# Fitting a nanobody to the strands of an Hfq-related protein

How can a binder cover a surface that mixes nonpolar side chains with polar backbone groups? Burying hydrocarbon is generally favorable, but a polar group that loses its water needs another partner. That is the problem posed by the strands and loops of this target, an Hfq-related domain-containing protein from the Cyanobacteriota/Melainabacteria group.

Target sequence: MELKGPSEAEVKKFIKFEARMEFITVAGHHFRGTLLWADNSAFHIKLDESEKTITILKTAIVYYAAI

The starting binder is a nanobody of 125 residues: QVQLQESGGGLVQAGGSLRLSCAASGRTFNIIMMGWFRQAPGKEREFVATILWSVGNTYYTDSVKGRFTISRDNAKNTVYLQMNSLKPDDTAVYYCAAFVLEYTSGGRPHATVYWGQGTQVTVSS

The two are predicted to dock like this:
């Protein structure tokens, strides 16, 4: 089974239920954390280890999924 | 289980060219991206170039745009980095990486990064 990324409805569910997510960027960053919210252009993530909030542009993402 | 074998590094004069190659073997059917990263002495490993495996889109760090070209041969599971107009600042160990989608026993996917051993590139002034 190959996943490109969750649907918009699934993303809303992940935010509601505080799902743990992983993201791979085109520059090879590997982020893990909780998806806090999303807008048209970006995801806003609380990182697992640092508790920092980061913003990842959707155009920079090669892969993301709940883990 | 993906193994990466790099080649093509060496010593070159400033302004010269080198071509790096990296062949992937093993369980390679779920590669989603491959790329090149470099680490100079005393510095953190930095992104150089990546290529999305199925669609072929390429991405570069700013300092190499216009000088370096990443390409792939999907049939050979091989990624290349053509390095032109080399500068002393490009001196580093260059690492190949493969980003692979793997599945747990429960069928849930996760991403794993595999690294090559590195190949030294030295650009003399």
């Amino acid at each position: 089974m190959e996943l490109k990324g969750p649907s918009e409805a699934e993303v809303k569910k992940f935010i509601k239920f505080e799902a743990r997510m992983e993201f791979i960027t085109v520059a090879g960053h590997h982020f893990r954390g909780t998806l806090l919210w999303a807008d048209n252009s970006a995801f806003h993530i609380k990182l697992d280890e640092s508790e920092k909030t980061i913003t990842i542009l959707k155009t920079a993402i090669v892969y993301y999924a709940a883990i | 289980q993906v193994q990466l074998q790099e080649s093509g590094g060496g010593l070159v004069q400033a302004g010269g060219s080198l071509r790096l190659s990296c062949a992937a073997s093993g369980r390679t059917f779920n590669i989603i991206m491959m790329g090149w990263f470099r680490q100079a002495p005393g510095k953190e490993r930095e992104f150089v170039a990546t290529i999305l495996w199925s669609v072929g889109n390429t991405y570069y760090t700013d300092s190499v745009k216009g000088r370096f070209t990443i390409s792939r041969d999907n049939a050979k599971n091989t990624v290349y980095l053509q390095m032109n107009s080399l500068k002393p600042d490009d001196t580093a160990v260059y690492y190949c990486a493969a980003f692979v989608l793997e599945y747990t026993s429960g069928g849930r996917p996760h991403a794993t990064v595999y690294w090559g051993q590195g190949t030294q590139v030295t650009v003399s002034s």

Every structure here is predicted, and each verdict on binding is computed from those structures rather than measured. Each variant is compared with the parent sequence, meaning the best design so far.

## 1. F99Y, P109R and A111V

In the binder's CDR3 loop, Phe99 rests on target Ile24 and Gly28, while Pro109 grazes Glu22 and Tyr63. Binder Ala111 meets target Ile24 and Tyr63 and hydrogen-bonds through its backbone to Glu22. How do F99Y, P109R and A111V look for binding?

Promising: predicted binding improves, and all three edits enter the parent sequence. Tyr99 adds a hydrogen bond to the target's Gly28 backbone, Val111 adds packing against Glu22, and Arg109 stays peripheral. Binder Met33 and Phe37 lose their respective contacts with target Val62 and Gly28. The new hydroxyl and fuller packing may both help, but no edit can be credited alone.

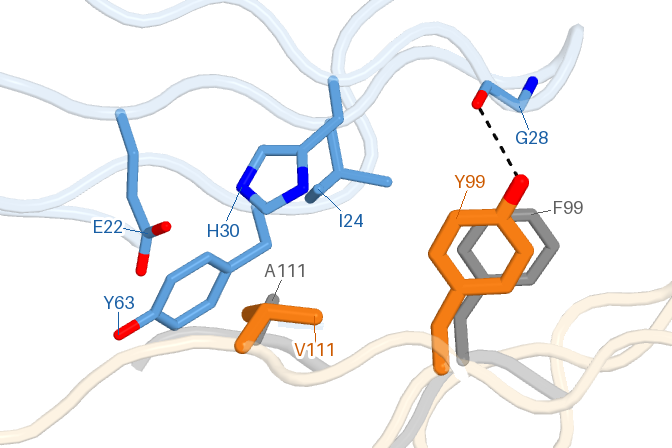
A111V and F99Y, with old side chains gray, new ones orange, and target Glu22, Ile24, Gly28, His30 and Tyr63 blue. Here and below, any dashes link polar atoms that lie close in one sampled model; the text counts only contacts that most of the models share.

## 2. R109I

Binder Arg109 only brushes target Glu22, Tyr63, Ala66 and Ile67. Is the R109I variant an upgrade or a downgrade?

Neither; it is predicted to be a sideways move, and the parent sequence keeps arginine. Isoleucine also skims Glu22, Tyr63 and Ile67, suggesting that neither side chain contributes much in this pose.

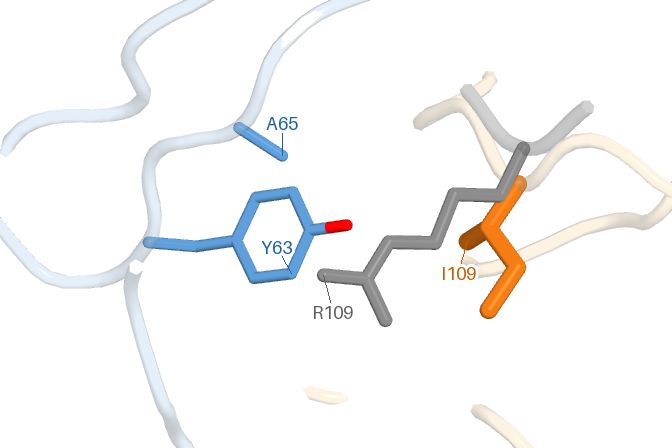
R109I beside target Tyr63 and Ala65.

## 3. R108G, R109D and V111F

Binder Arg108 lies against target Ile67 and hydrogen-bonds to its backbone, while Arg109 sits at the rim. Binder Val111 covers target Glu22, Ile24 and Tyr63, with a backbone hydrogen bond to Glu22. Do R108G, R109D and V111F improve affinity?

No, predicted affinity drops sharply, and the edits are discarded. The variant cannot be placed reliably on the target. Losing the Ile67 contact, bringing negative charge near Glu22 and crowding binder position 111 are all possible causes.

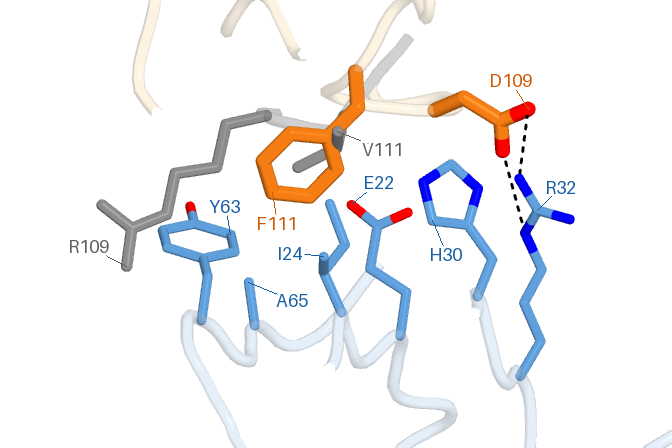
V111F and R109D with target Glu22, Ile24, His30, Arg32 and Tyr63.

## 4. T50E

Thr50, in the binder's CDR2, touches target Val26 and hydrogen-bonds to its backbone. Imagine a variant differing only by T50E: how would its affinity compare?

Its computed affinity is far lower than that of the parent sequence, so threonine stays. No dependable binding arrangement emerges. Glutamate is longer, charged and unable to donate a hydrogen bond as a hydroxyl does, which probably suits this close approach poorly.

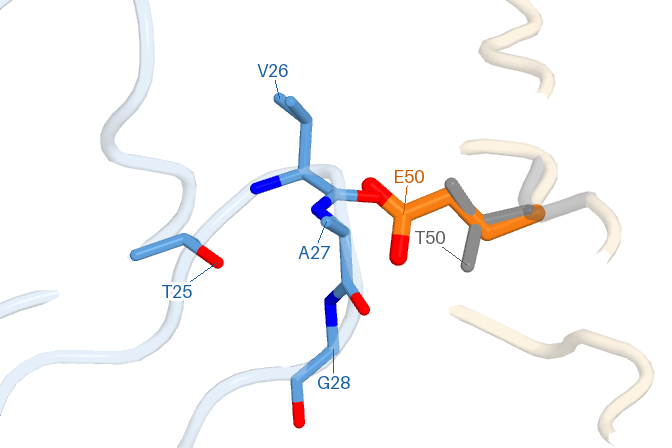
T50E laid onto the parent's pose, near target Thr25, Val26, Ala27 and Gly28.

## 5. I32H

Ile32, in the binder's CDR1, leans on target Tyr63. Where does the I32H variant stand relative to the parent sequence?

Behind it in predicted binding, so isoleucine remains. Histidine keeps the Tyr63 contact and even adds a hydrogen bond to the target's Val62 backbone. That bond may not repay the cost of taking a polar ring out of water.

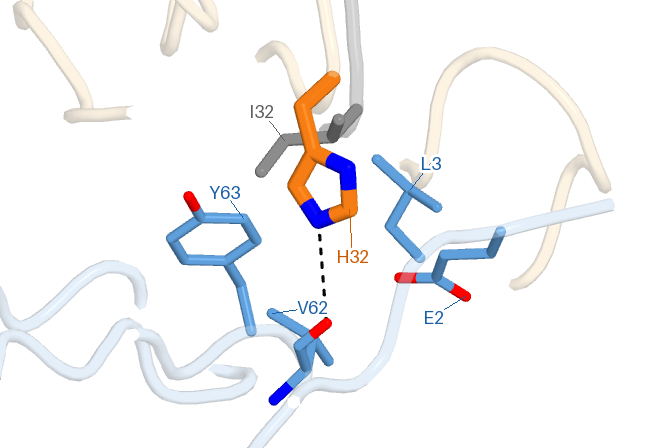
I32H among target Glu2, Leu3, Val62 and Tyr63.

## 6. L101W

Leu101, in the binder's CDR3, also sits against target Tyr63. How does L101W look for binding?

Poor; modelled binding deteriorates, and the edit is dropped. Tryptophan still meets Tyr63, so the contacts alone do not explain the loss. Its broad double ring may fit awkwardly.

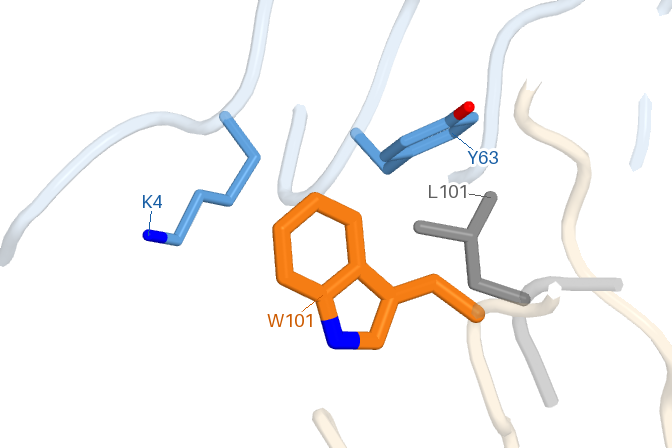
L101W with target Lys4 and Tyr63.

## 7. Y59W

Tyr59, in the binder's CDR2, rests on target Val26. For binding, is Y59W an upgrade or a downgrade?

A predicted upgrade, and Trp59 joins the parent sequence. It keeps the Val26 contact and also reaches target Met1 and Val62. The larger ring probably covers more of this nonpolar patch.

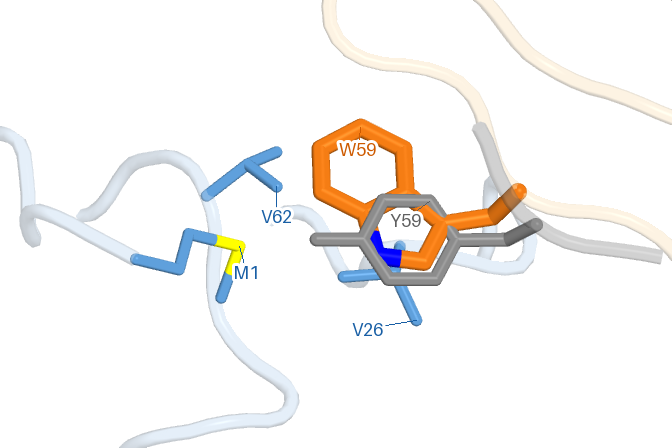
Y59W beside target Met1, Val26 and Val62.

## 8. T50E, Y99A and R109I

Binder Thr50 and Tyr99 hydrogen-bond to the target backbone at Val26 and Gly28, respectively. Tyr99 also lies over Ile24 and Gly28, while binder Arg109 makes only glancing contact. Do T50E, Y99A and R109I improve affinity?

No, expected affinity falls steeply, and the parent sequence stands. The model offers no trustworthy complex. T50E was very damaging alone and may be sufficient here, so this variant says little about Y99A.

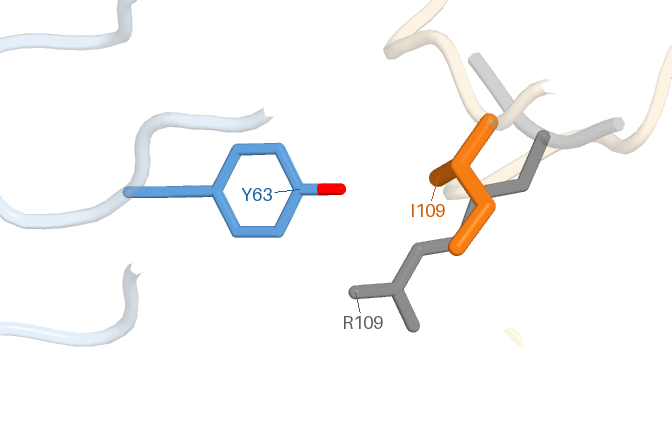
R109I near target Tyr63, with the variant laid onto the parent's pose.

## 9. I32L, H110D and V111W

Binder Ile32 contacts target Tyr63, and His110 in CDR3 grazes target Glu22, Arg32 and Ile67. Binder Val111 nestles against target Glu22, Ile24 and Tyr63, its backbone bonding to Glu22 and Arg32. How would a variant carrying I32L, H110D and V111W compare?

Its predicted affinity is much lower, and none of the edits is kept. Its position on the target is uncertain. Both variants with an aromatic residue at binder position 111 fare badly, which suggests crowding, although each carries other edits.

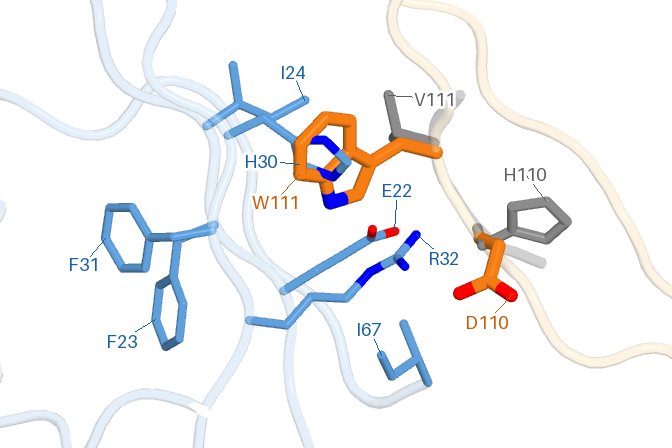
V111W and H110D laid onto the parent's pose, near target Glu22, Ile24, His30, Arg32 and Ile67.

## 10. R108I

Arg108, in the binder's CDR3, engages target Ile67 by packing and by a hydrogen bond to its backbone. Where does R108I stand against the parent sequence?

Behind it in computed binding, so arginine is retained. Isoleucine preserves the packing, but its side chain cannot form the hydrogen bond, a plausible cost in this parent.

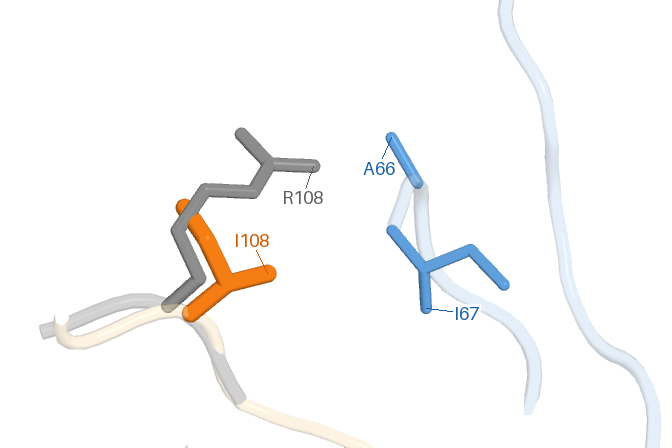
R108I next to target Ala66 and Ile67.

## 11. L101F

In the current parent sequence, binder Leu101 scarcely reaches target Tyr63. How does L101F look for binding?

Very promising: predicted binding improves greatly, and Phe101 is carried forward. Its ring settles against Tyr63. Binder Ile32 gains contact with target Leu3, as does binder Met33 with target Ile24, while Arg108 loosens from the target's Ile67. Given the earlier loss with tryptophan, a single ring seems to offer reach without excess bulk.

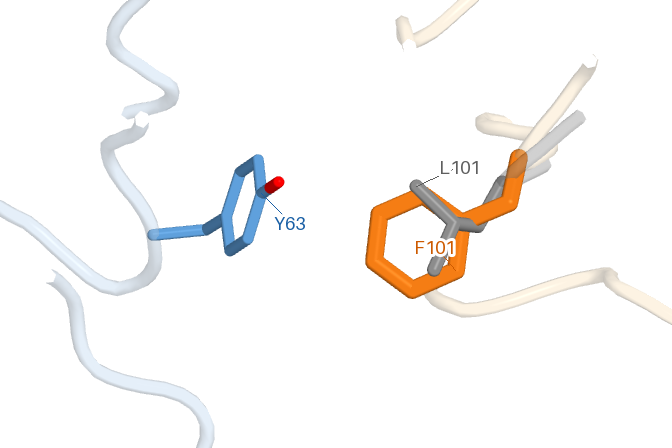
L101F with target Tyr63.

## 12. M33W

Met33, in the binder's CDR1, now touches target Ile24. Is the M33W variant an upgrade or a downgrade?

A severe downgrade in modelled binding, so methionine stays. The prediction settles on no convincing pose. A rigid indole may be unable to occupy space that suits a slender, flexible chain.

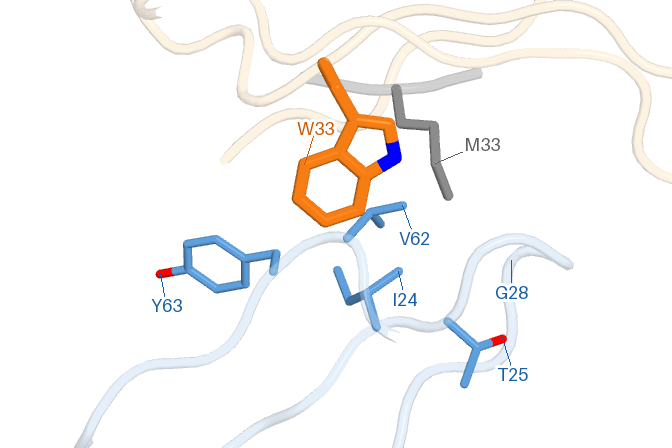
M33W among target Ile24, Thr25, Gly28, Val62 and Tyr63.

## 13. L52F

Leu52, in the binder's CDR2, sits against target Val62. Does L52F improve affinity?

No, predicted affinity drops heavily, and leucine is kept. Phenylalanine still contacts Val62, and binder Arg108 regains its packing with target Ile67, so the contacts leave the result unexplained. A flat ring may simply be a poorer shape here.

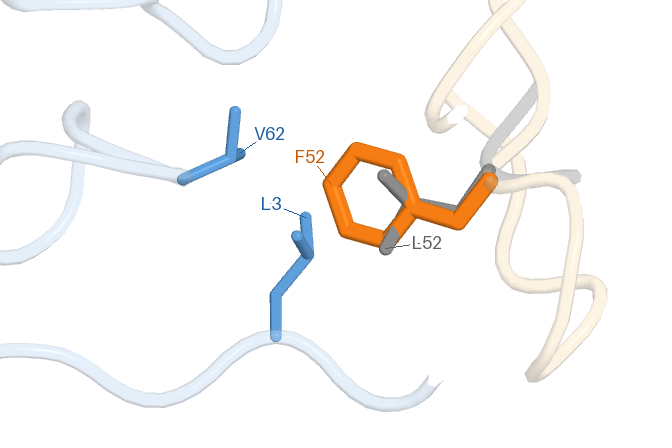
L52F beside target Leu3 and Val62.

## 14. I32L, F101W and R108K

Binder Ile32 rests on target Leu3 and binder Phe101 on target Tyr63, while Arg108 just brushes the target's Ile67. Imagine making I32L, F101W and R108K together: how would affinity compare?

It is predicted to be far lower, leaving the parent sequence unchanged. Leu32 switches to Tyr63, Trp101 stays on Tyr63, and Lys108 remains marginal. Binder Met33 and Phe37 lose contact with target Ile24 and Gly28, respectively, and a hydrogen bond that the parent makes from Arg109 to Tyr63 disappears. Tryptophan is a reasonable suspect after variant 6, but its share cannot be separated.

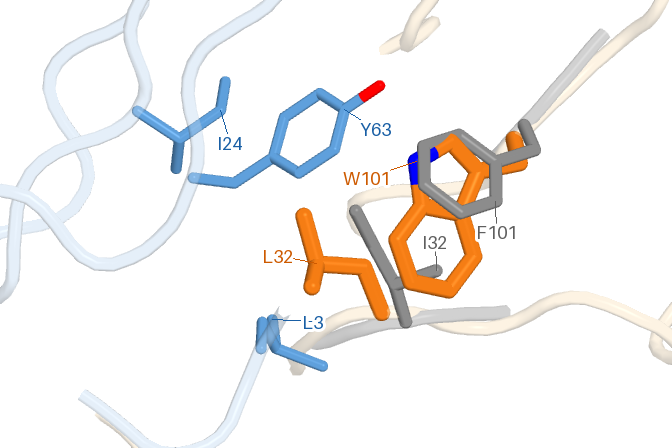
I32L and F101W with target Leu3, Ile24 and Tyr63.

## 15. V55T, R108H and V113T

Binder Val55 in CDR2 contacts target Met1, and Val113 in CDR3 contacts target His30. Binder Arg108 is only lightly engaged with Ile67. Where does a variant with V55T, R108H and V113T stand?

Far behind the parent sequence in predicted binding, so it is set aside. Thr55 and His108 hold no consistent target contact, and Thr113 merely skims His30. Binder Ile32 and Met33 lose their packing, and Arg109 its hydrogen bond. Threonine resembles valine in size, so added polarity may be responsible, though R108H could contribute.

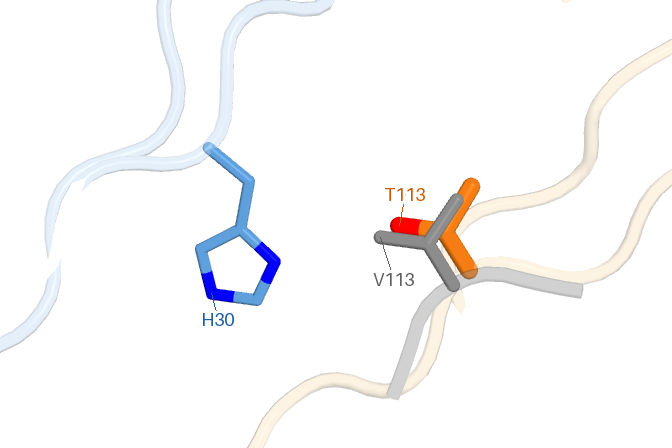
V113T beside target His30.

## 16. Y99S

Binder Tyr99 lies across target Ile24 and Gly28 and hydrogen-bonds to the Gly28 backbone. How does Y99S look for binding?

Very poor; computed binding deteriorates sharply, and tyrosine stays. No reliable complex is predicted. Serine retains a hydroxyl, but it lacks the ring and is probably too short to make the same bond.

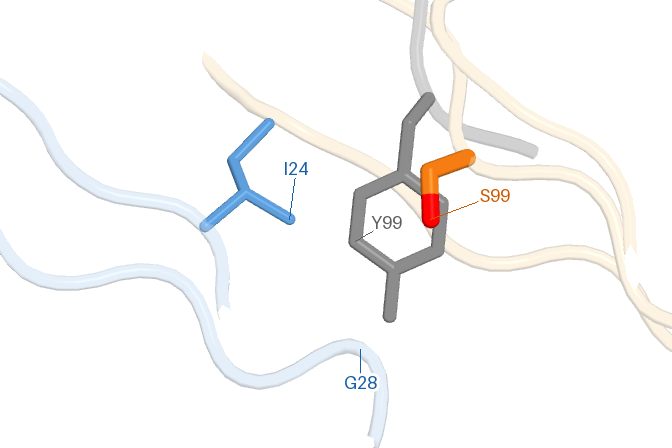
Y99S with target Ile24 and Gly28.

## What the target wants from a binder

The best design overall is variant 11: QVQLQESGGGLVQAGGSLRLSCAASGRTFNIIMMGWFRQAPGKEREFVATILWSVGNTWYTDSVKGRFTISRDNAKNTVYLQMNSLKPDDTAVYYCAAYVFEYTSGGRRHVTVYWGQGTQVTVSS

It carries Y59W, F99Y, L101F, P109R and A111V. Its predicted binding is far better than that of the starting nanobody, and its interface is modelled with confidence.

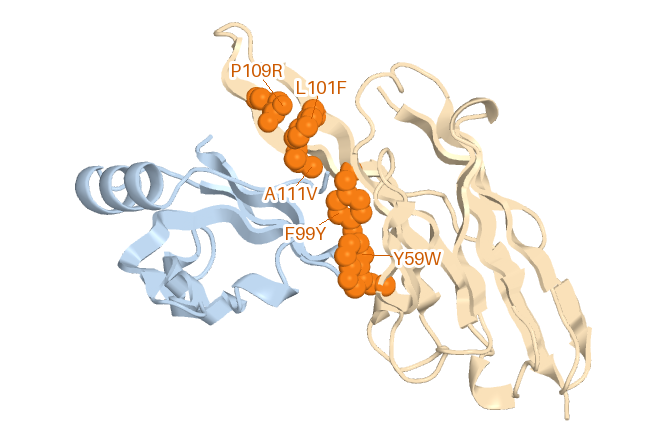
The final complex, with the target pale blue, the binder pale orange, and side chains that differ from the start as orange spheres.

The predictions favor nonpolar side chains sized to each patch. The clearest gains come from binder Trp59 over target Val26 and Val62, and binder Phe101 against target Tyr63. At binder positions 32, 33 and 52, isoleucine, methionine and leucine each outperform the ring tried there.

They also favor neutral hydroxyls that reach the target backbone: binder Thr50 at Val26, and binder Tyr99 at Gly28, with its ring on Ile24. Valines at binder positions 55, 111 and 113 extend the packing, although the evidence for them comes only from combined edits. Framework Phe37 and Phe47 contact the target but are untested. Binder Arg108 is preferred to isoleucine where they are compared, whereas Arg109 appears replaceable in an earlier parent that lacks its bond to target Tyr63.

The predictions argue against glutamate at binder position 50, a small residue at 99, tryptophan at 33 or 101, phenylalanine at 52 and histidine at 32. More tentatively, they disfavor aromatic bulk at 111, acidic residues near target Glu22, and polar replacements for the valines. Extra size or an extra hydrogen bond seems to help only where it suits the local surface.